Biochemist: What surface does this nanobody cover on its target, an XRE family transcriptional regulator from Bacteroidaceae?

The target sequence is: MIHIGQLIESELHRQERSVSWFAQKLCCERTNVYSIFKRKSIDTALLIRICQILHYDFFAVYSLKLEIKDQVATNPVQ

The starting nanobody is: DVQLQASGGGSVQAGGSLRLSCVASQNVDSFPVMGWYRQVPGSQRERVALINTVGTDYAGSVEGRFTISRDNAKNSIYLQMNNLKPEDSAVYYCRAHRMESYWGQGTQVTVSS

The two are predicted to dock like this:
């Protein structure tokens, strides 16, 4: 199962951004950010905002897991 | 531009092991997802394993036998393939995905009984 909160926390660390900075960008408290890191699911509206703040496409993790064999198995262009 | 180079393929008898490597021209952590795929002639390319910054995912047919891993210092991902079977014979491709997908050139794995 994808743990979205851990993915977000990992990317925040990779970008060397603080929890305080992230809370400010999300317009929420630091405790809300720590709560986000513990979640295995979040609503898509929040995830879109997080993707925009961090310039990182977290949706790709889901998209590639959902790929149908036909979409992967055929090279689409000559 | 992103370039991927896969290596480590070869011929091995059933029950053997191989380790595939994929070297990226950019930091591998910058890709939300990377993975290994395989294809036999005349068949669809299939997903083998995926990796992101916190976890991995495997096709059922390889779970418990294959391990995907990442080394950020070497800009690489790996596929450790143990207890190989003839049905694992294929060309193996690495993939890195950000806005679009980038593919390696493939490396042939041949497992004989």
């Amino acid at each position: 199962m994808i743990h979205i909160g851990q993915l977000i926390e990992s990317e925040l660390h990779r970008q060397e951004r603080s929890v305080s900075w992230f809370a400010q960008k999300l317009c929420c408290e630091r405790t809300n950010v720590y709560s986000i890191f513990k979640r295995k699911s979040i609503d898509t509206a929040l995830l879109i905002r997080i993707c925009q703040i961090l310039h990182y496409d977290f949706f790709a993790v889901y998209s590639l897991k959902l790929e149908i064999k036909d979409q992967v198995a055929t090279n689409p262009v000559q | 531009d992103v370039q991927l180079q896969a290596s480590g393929g070869g011929s091995v008898q059933a029950g053997g092991s191989l380790r595939l490597s994929c070297v990226a021209s950019q930091n591998v952590d910058s890709f939300p997802v990377m993975g290994w795929y395989r294809q036999v002639p005349g068949s669809q390319r299939e997903r083998v394993a995926l990796i992101n910054t916190v976890g991995t995912d495997y096709a059922g047919s390889v779970e418990g036998r294959f391990t995907i891993s990442r080394d950020n210092a070497k800009n690489s991902i790996y596929l450790q393939m143990n207890n190989l079977k003839p049905e694992d014979s294929a060309v193996y491709y690495c993939r890195a995905h950000r806005m679009e997908s980038y593919w390696g050139q493939g490396t042939q794995v041949t497992v004989s009984s």

Structural biologist: It covers a loop containing the target's Tyr56 and Asp57 and the following helix, with hydrophobic Ala60, Val61 and Leu64. Its CDR2 also reaches the target's N-terminal region, and its framework meets the tail. Numbering is sequential along each chain, not by an antibody scheme. Every structure and effect on binding here comes from computation rather than experiment.

Biochemist: What does the swap S30D do in CDR1?

Structural biologist: Predicted affinity is essentially unchanged. Ser30 only grazes the target's Arg14 and Tyr56, while Asp30 forms a salt bridge with Arg14. The charges match, but the cost of shedding water may cancel the benefit. The parent sequence, our best so far, stays.

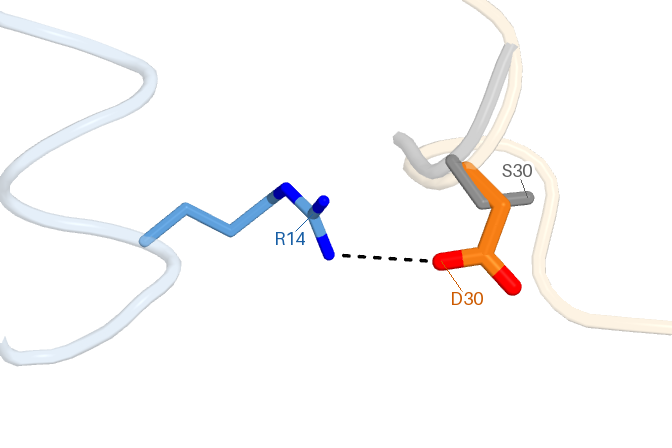
S30D beside the target's Arg14, with the old side chain gray, the new one orange and target residues blue. Throughout, dashed lines are the polar contacts of just the one model drawn; some don't hold up in repeat predictions, and the text doesn't count them.

Biochemist: And V33Y, in the same loop?

Structural biologist: It ranks worse. Val33 rests against the target's Ala60 and Leu64, and with tyrosine there is no reliable binding pose. The ring may be too bulky for that spot.

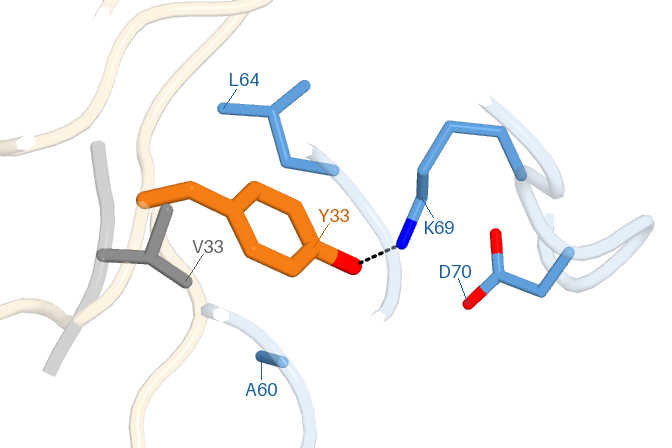
V33Y with the target's Ala60, Leu64, Lys69 and Asp70.

Biochemist: What about V33D together with V54N in CDR2?

Structural biologist: That mutant ranks level with the parent sequence and isn't kept. Asp33 gives up valine's packing and just brushes the target's Ala60, while position 54 moves from the target's Gln6 and Leu7 to Val61. In the shifted pose, the binder's Thr53 loses its hydrogen bond to the target's Ser10, but its His97 gains one to the target's Asp57. Gains and losses may balance.

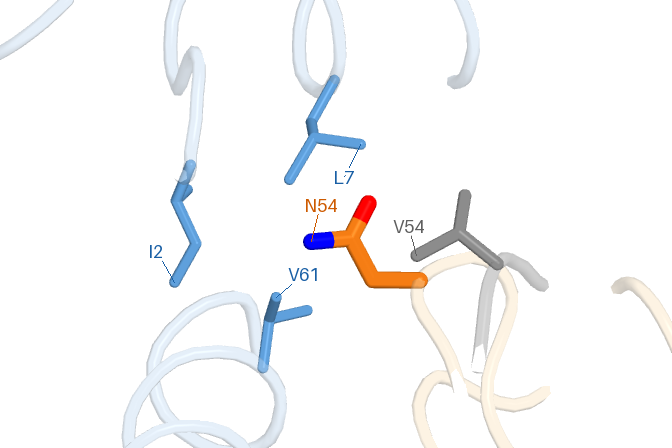
V54N with the target's Ile2, Leu7 and Val61, the old binder laid onto the new pose.

Biochemist: Suppose V54N is paired with P32K.

Structural biologist: Predicted affinity falls. Pro32 lies against the target's Tyr56 and Asp57, and Val54 against Gln6 and Leu7, but the mutant has no dependable pose. Both swaps replace compact nonpolar residues with polar ones, and I can't separate their effects.

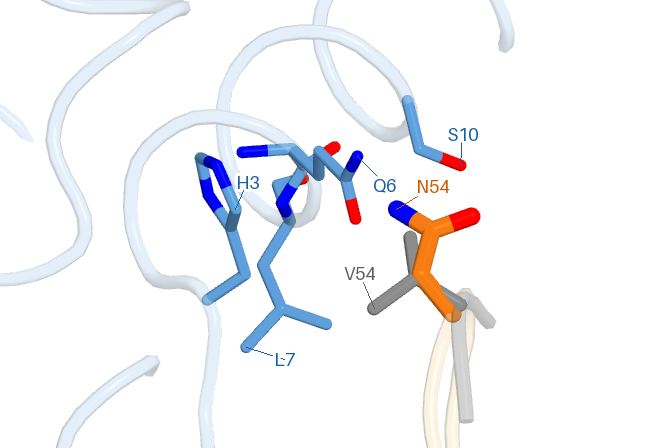
V54N with the target's His3, Gln6, Leu7 and Ser10, the mutant laid onto the earlier pose.

Biochemist: How does V33P fare?

Structural biologist: It ranks worse, and no convincing pose replaces the one with valine on the target's Ala60 and Leu64. Proline is small, so bulk is an unlikely cause; its ring may distort the CDR1 backbone.

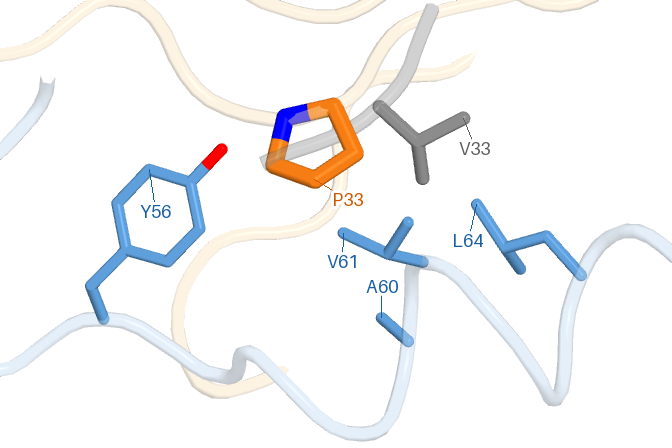
V33P with the target's Tyr56, Ala60, Val61 and Leu64.

Biochemist: Does D29E, earlier in CDR1, change anything?

Structural biologist: The ranking hardly moves, so the parent sequence stays. Asp29 skims the target's Arg14 and Tyr56. The longer Glu29 lies against Arg14 and makes a backbone hydrogen bond to Tyr56, but these contacts apparently add little.

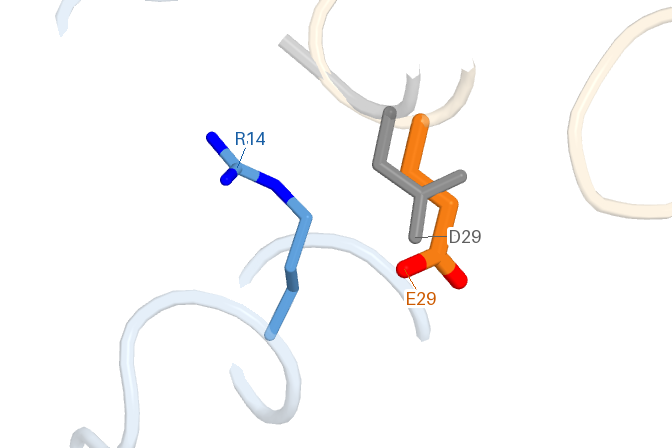
D29E beside the target's Arg14.

Biochemist: And P32R alone?

Structural biologist: Predicted affinity holds about steady, and the swap isn't adopted. Proline's packing on the target's Tyr56 and Asp57 disappears, and Arg32 only brushes Ser63 in a different pose. These contacts don't explain the tie.

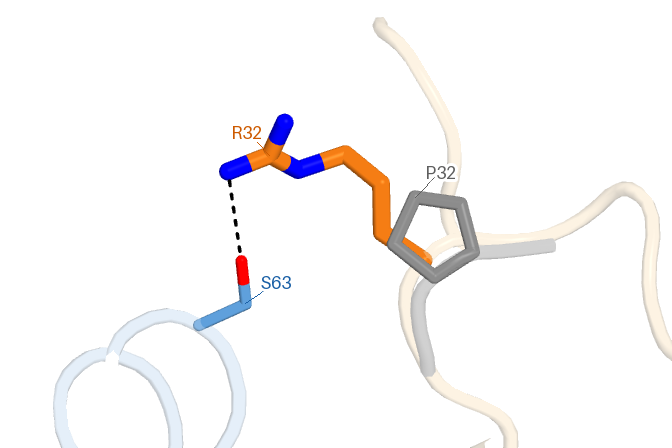
P32R near the target's Ser63, the old binder laid onto the new pose.

Biochemist: What happens with V54I in CDR2?

Structural biologist: Predicted affinity rises, and this becomes the parent sequence. Where valine meets the target's Gln6 and Leu7, isoleucine settles against Ile2, Val61 and Lys65. The pose shifts, and the framework's Tyr37 gains a hydrogen bond to the target's Asp70. A slightly longer hydrophobic side chain probably fills this largely nonpolar patch better.

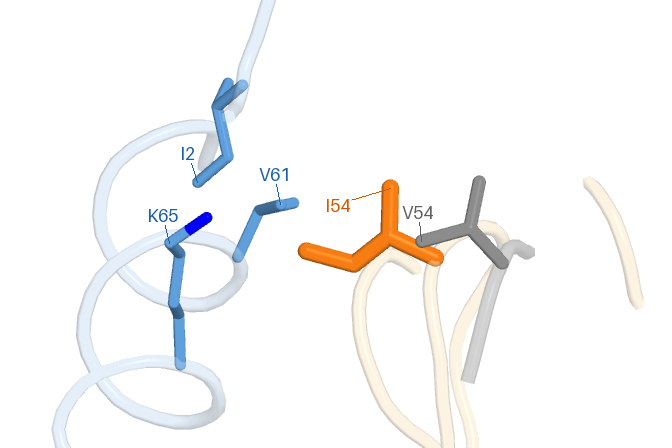
V54I with the target's Ile2, Val61 and Lys65, the old binder laid onto the new pose.

Biochemist: How about F31T in CDR1 with L50N in CDR2?

Structural biologist: The pair ranks worse. Phe31 has only a light contact with the target's Tyr56, and Thr31 has no lasting one. Leu50 sits against the target's Leu64, which Asn50 scarcely reaches. Losing that leucine pairing is a plausible cost, though the phenylalanine could also support its own loop.

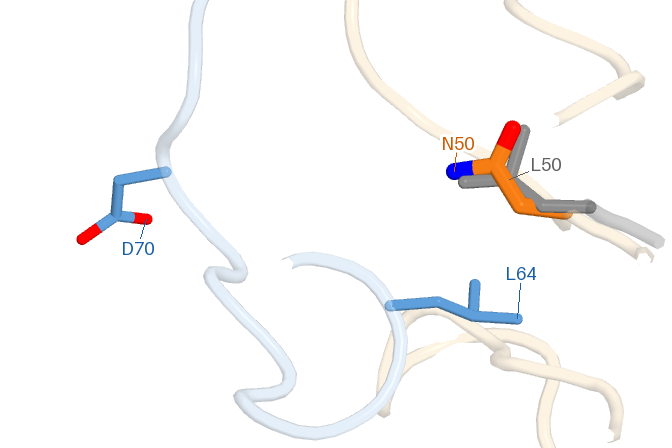
L50N with the target's Leu64 and Asp70.

Biochemist: What does G55Y do in CDR2?

Structural biologist: It lowers predicted affinity. Gly55 grazes the target's Leu64, whereas Tyr55 lies on Ile2 and Val61 and hydrogen-bonds to the Val61 backbone. However, the binder shifts and its Tyr37 loses the target's Asp70. Accommodating the ring may cost more than the new contacts return.

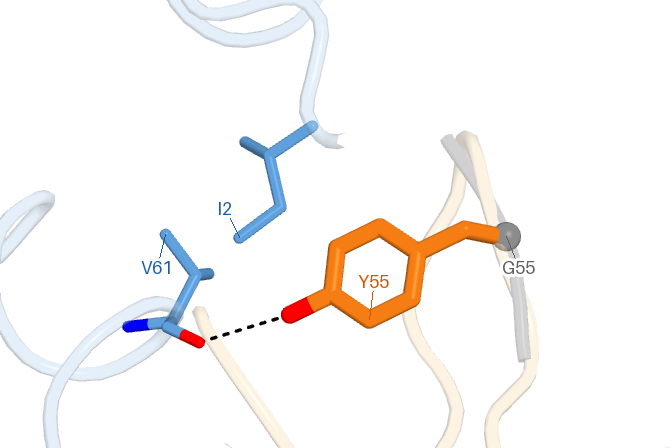
G55Y with the target's Ile2 and Val61, the old binder laid onto the new pose.

Biochemist: And L50Y?

Structural biologist: This mutant ranks worse and has no trustworthy pose. Leucine fits against the target's Leu64, and a broader, stiffer side chain with a polar tip may not fit the same space.

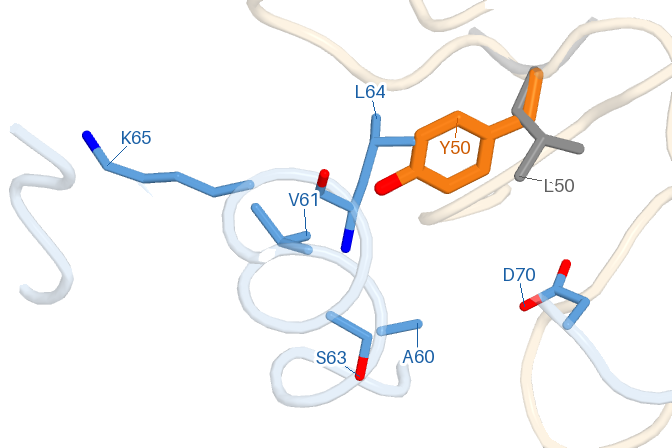
L50Y with the target's Ala60, Val61, Ser63, Leu64, Lys65 and Asp70, the mutant laid onto the earlier pose.

Biochemist: Back in CDR1, what about P32N?

Structural biologist: Predicted affinity drops. Proline packs against the target's Tyr56 and Asp57; asparagine still touches Tyr56 and adds backbone hydrogen bonds involving both. Meanwhile the pose shifts, parting the binder's Asn52 from the target's Leu64 and its Tyr37 from a hydrogen bond with Asp70. Those losses may outweigh the new bonds.

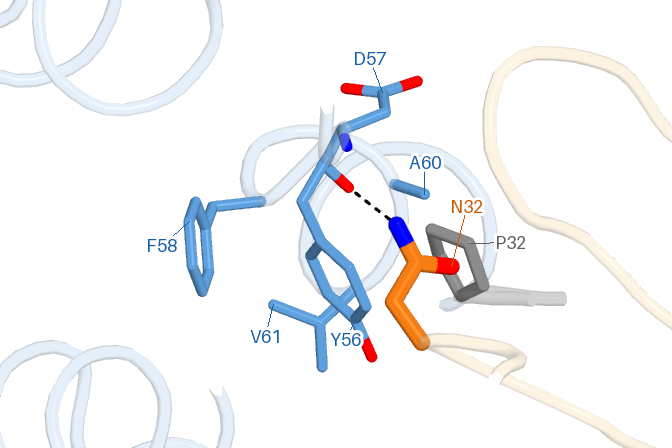
P32N with the target's Tyr56, Asp57, Phe58, Ala60 and Val61.

Biochemist: Where does N52Y in CDR2 rank?

Structural biologist: Worse than the parent sequence. Asn52 rests on the target's Leu64, while Tyr52 contacts Ile2 and Val61 instead. The binder moves, its Pro32 leaves the target's Asp57, and Tyr37 again loses its hydrogen bond. The ring seems to displace a better arrangement.

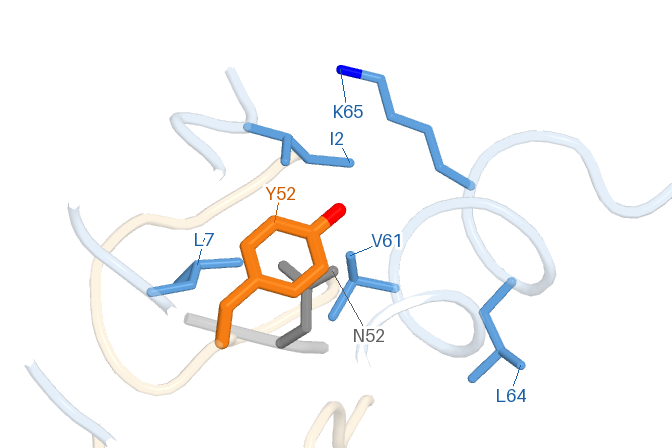
N52Y with the target's Ile2, Leu7, Val61, Leu64 and Lys65.

Biochemist: What about D57P, at the binder's own Asp57 in CDR2?

Structural biologist: It ranks better and joins V54I in the parent sequence. Aspartate lies against the target's Leu64, and proline reaches both Leu64 and Ile68. A nonpolar ring probably suits those neighbors better than a charge does. As the pose shifts, the framework's Arg47 gains a salt bridge with the target's Glu67. Tyr37 loses Asp70 here too, so that contact is evidently dispensable.

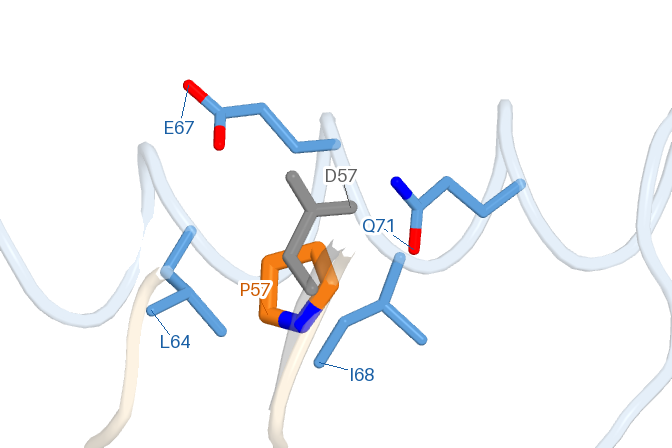
D57P with the target's Leu64, Glu67, Ile68 and Gln71, the old binder laid onto the new pose.

Biochemist: What if T56E is combined with the reversal P57D?

Structural biologist: Predicted affinity falls sharply. Neither threonine nor glutamate at 56 holds a steady target contact. The restored aspartate misses the target's Ile68 and only skims Leu64, and the binder's Arg47 loses its salt bridge in a shifted pose. That fits proline's earlier benefit, although Glu56 may add to the damage.

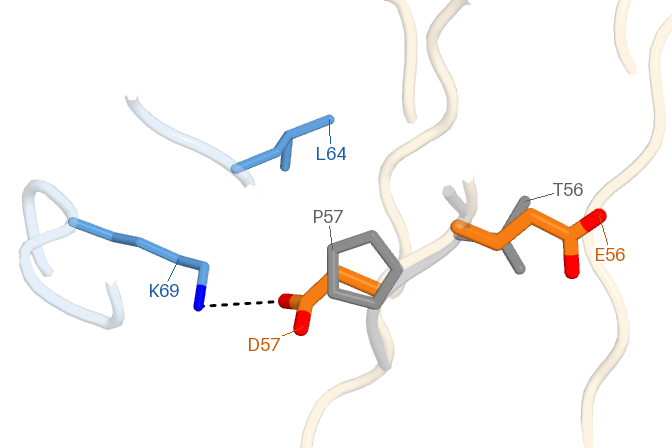
T56E and P57D with the target's Leu64 and Lys69, the old binder laid onto the new pose.

Biochemist: And P32V in CDR1 with M99Y in CDR3?

Structural biologist: Together they raise predicted affinity, and both enter the parent sequence. Val32 keeps proline's contacts with the target's Tyr56 and Asp57 and extends to hydrophobic Ala60 and Val61. Tyr99 lies against the target's Cys51, His55 and Tyr56 as methionine did, though no longer Asp57. The binder's Arg98 gains packing on Tyr56 but nears the like-charged Arg14. Valine's added packing and tyrosine's flat ring could each help; neither can take sole credit.

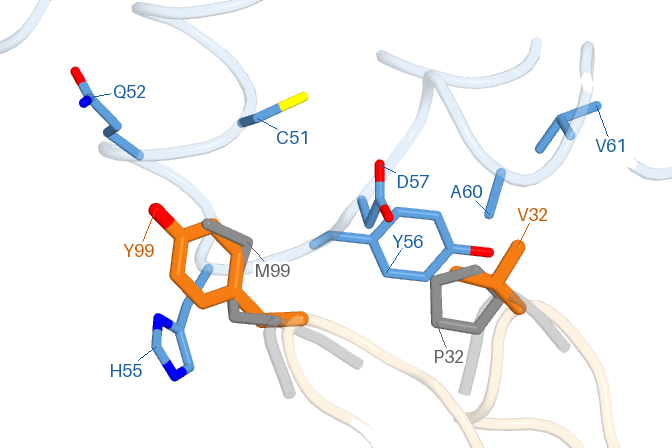
P32V and M99Y with the target's Cys51, Gln52, His55, Tyr56, Asp57, Ala60 and Val61.

Biochemist: How does N52V do alongside the reversal Y99M?

Structural biologist: It ranks far worse. Val52 touches the target's Leu64 just as asparagine does, and Met99 trades Cys51 for Asp57. The pose shifts, pulling the binder's Ile54 off the target's Val61 and Ile68, and its Pro57 off Leu64. That lost packing may explain the drop, but either swap could cause it.

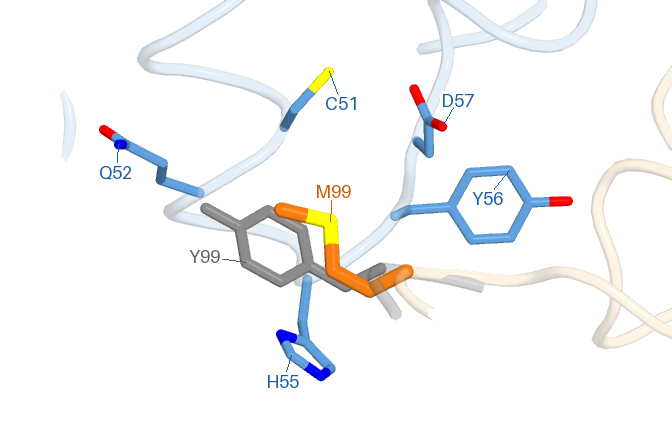
Y99M with the target's Cys51, Gln52, His55, Tyr56 and Asp57.

Biochemist: What does L50Y do in the current parent sequence?

Structural biologist: Predicted affinity falls steeply. Tyrosine keeps leucine's contact with the target's Leu64, but the binder shifts and its Pro57 loses that same residue. The larger ring may crowd out its neighbor.

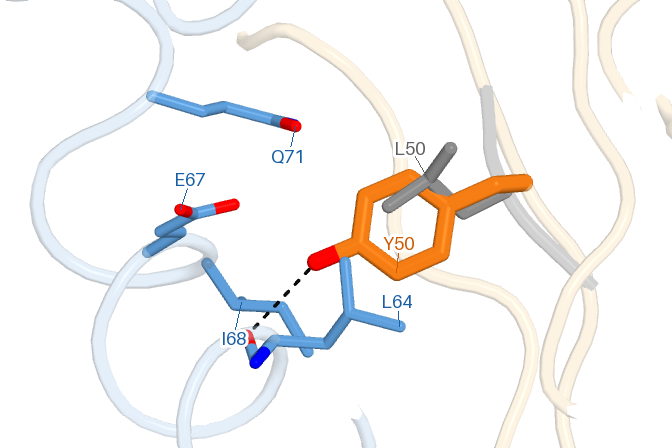
L50Y with the target's Leu64, Glu67, Ile68 and Gln71, the old binder laid onto the new pose.

Biochemist: And Y58M in CDR2?

Structural biologist: That mutant ranks far worse. Tyr58 has no steady target contact, whereas Met58 meets the target's Val61 and Lys65 in a different pose. Tyrosine may help shape the binder itself, but the contacts alone don't explain the loss.

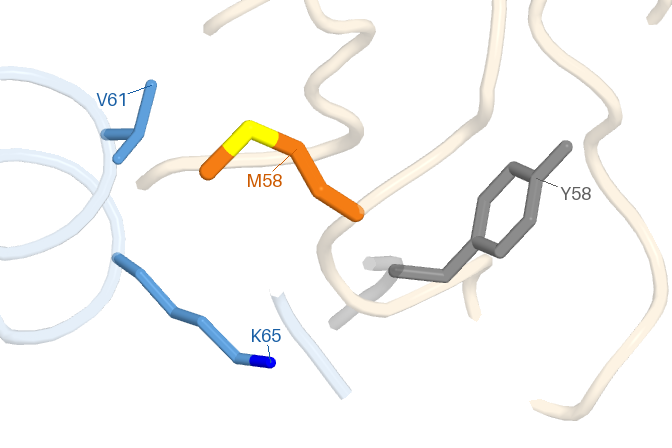
Y58M with the target's Val61 and Lys65, the old binder laid onto the new pose.

Biochemist: Which design is best overall?

Structural biologist: The one carrying P32V, V54I, D57P and M99Y. It ranks far better than the start, with moderate confidence in its predicted interface.

Its sequence is: DVQLQASGGGSVQAGGSLRLSCVASQNVDSFVVMGWYRQVPGSQRERVALINTIGTPYAGSVEGRFTISRDNAKNSIYLQMNNLKPEDSAVYYCRAHRYESYWGQGTQVTVSS

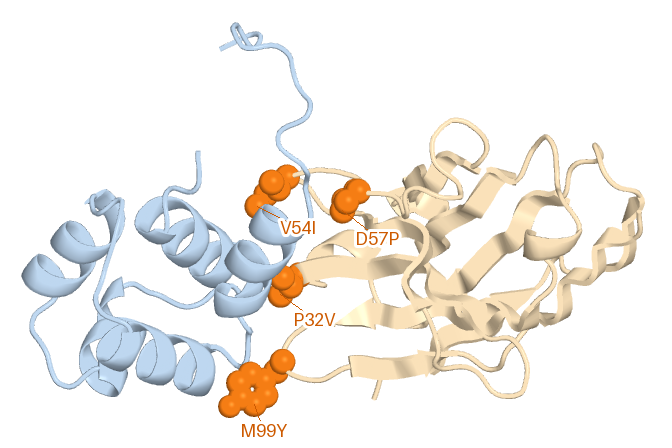
The whole final complex, with the target pale blue, the binder pale orange and side chains that differ from the start as orange spheres.

Biochemist: So what does this target want from a binder?

Structural biologist: The predictions favor compact, mostly nonpolar side chains along the target's Ala60, Val61, Leu64 and Ile68. The binder's Leu50, Asn52 and Pro57 gather around Leu64, Ile54 covers Val61 and Ile68, and the framework's Arg47 offers a positive charge to Glu67. Over the target's Tyr56 and Asp57, they favor the binder's Val32 together with aromatic Tyr99, which also reaches Cys51 and His55. The binder's His97 and the backbone of Arg98 hydrogen-bond to the target's Asp57.

Acidic swaps near the target's Arg14 bring no clear predicted gain. The predictions argue for keeping the binder's Tyr58, and for avoiding tyrosine at 33, 50, 52 or 55, proline at 33, asparagine at 32 and a return to aspartate at 57.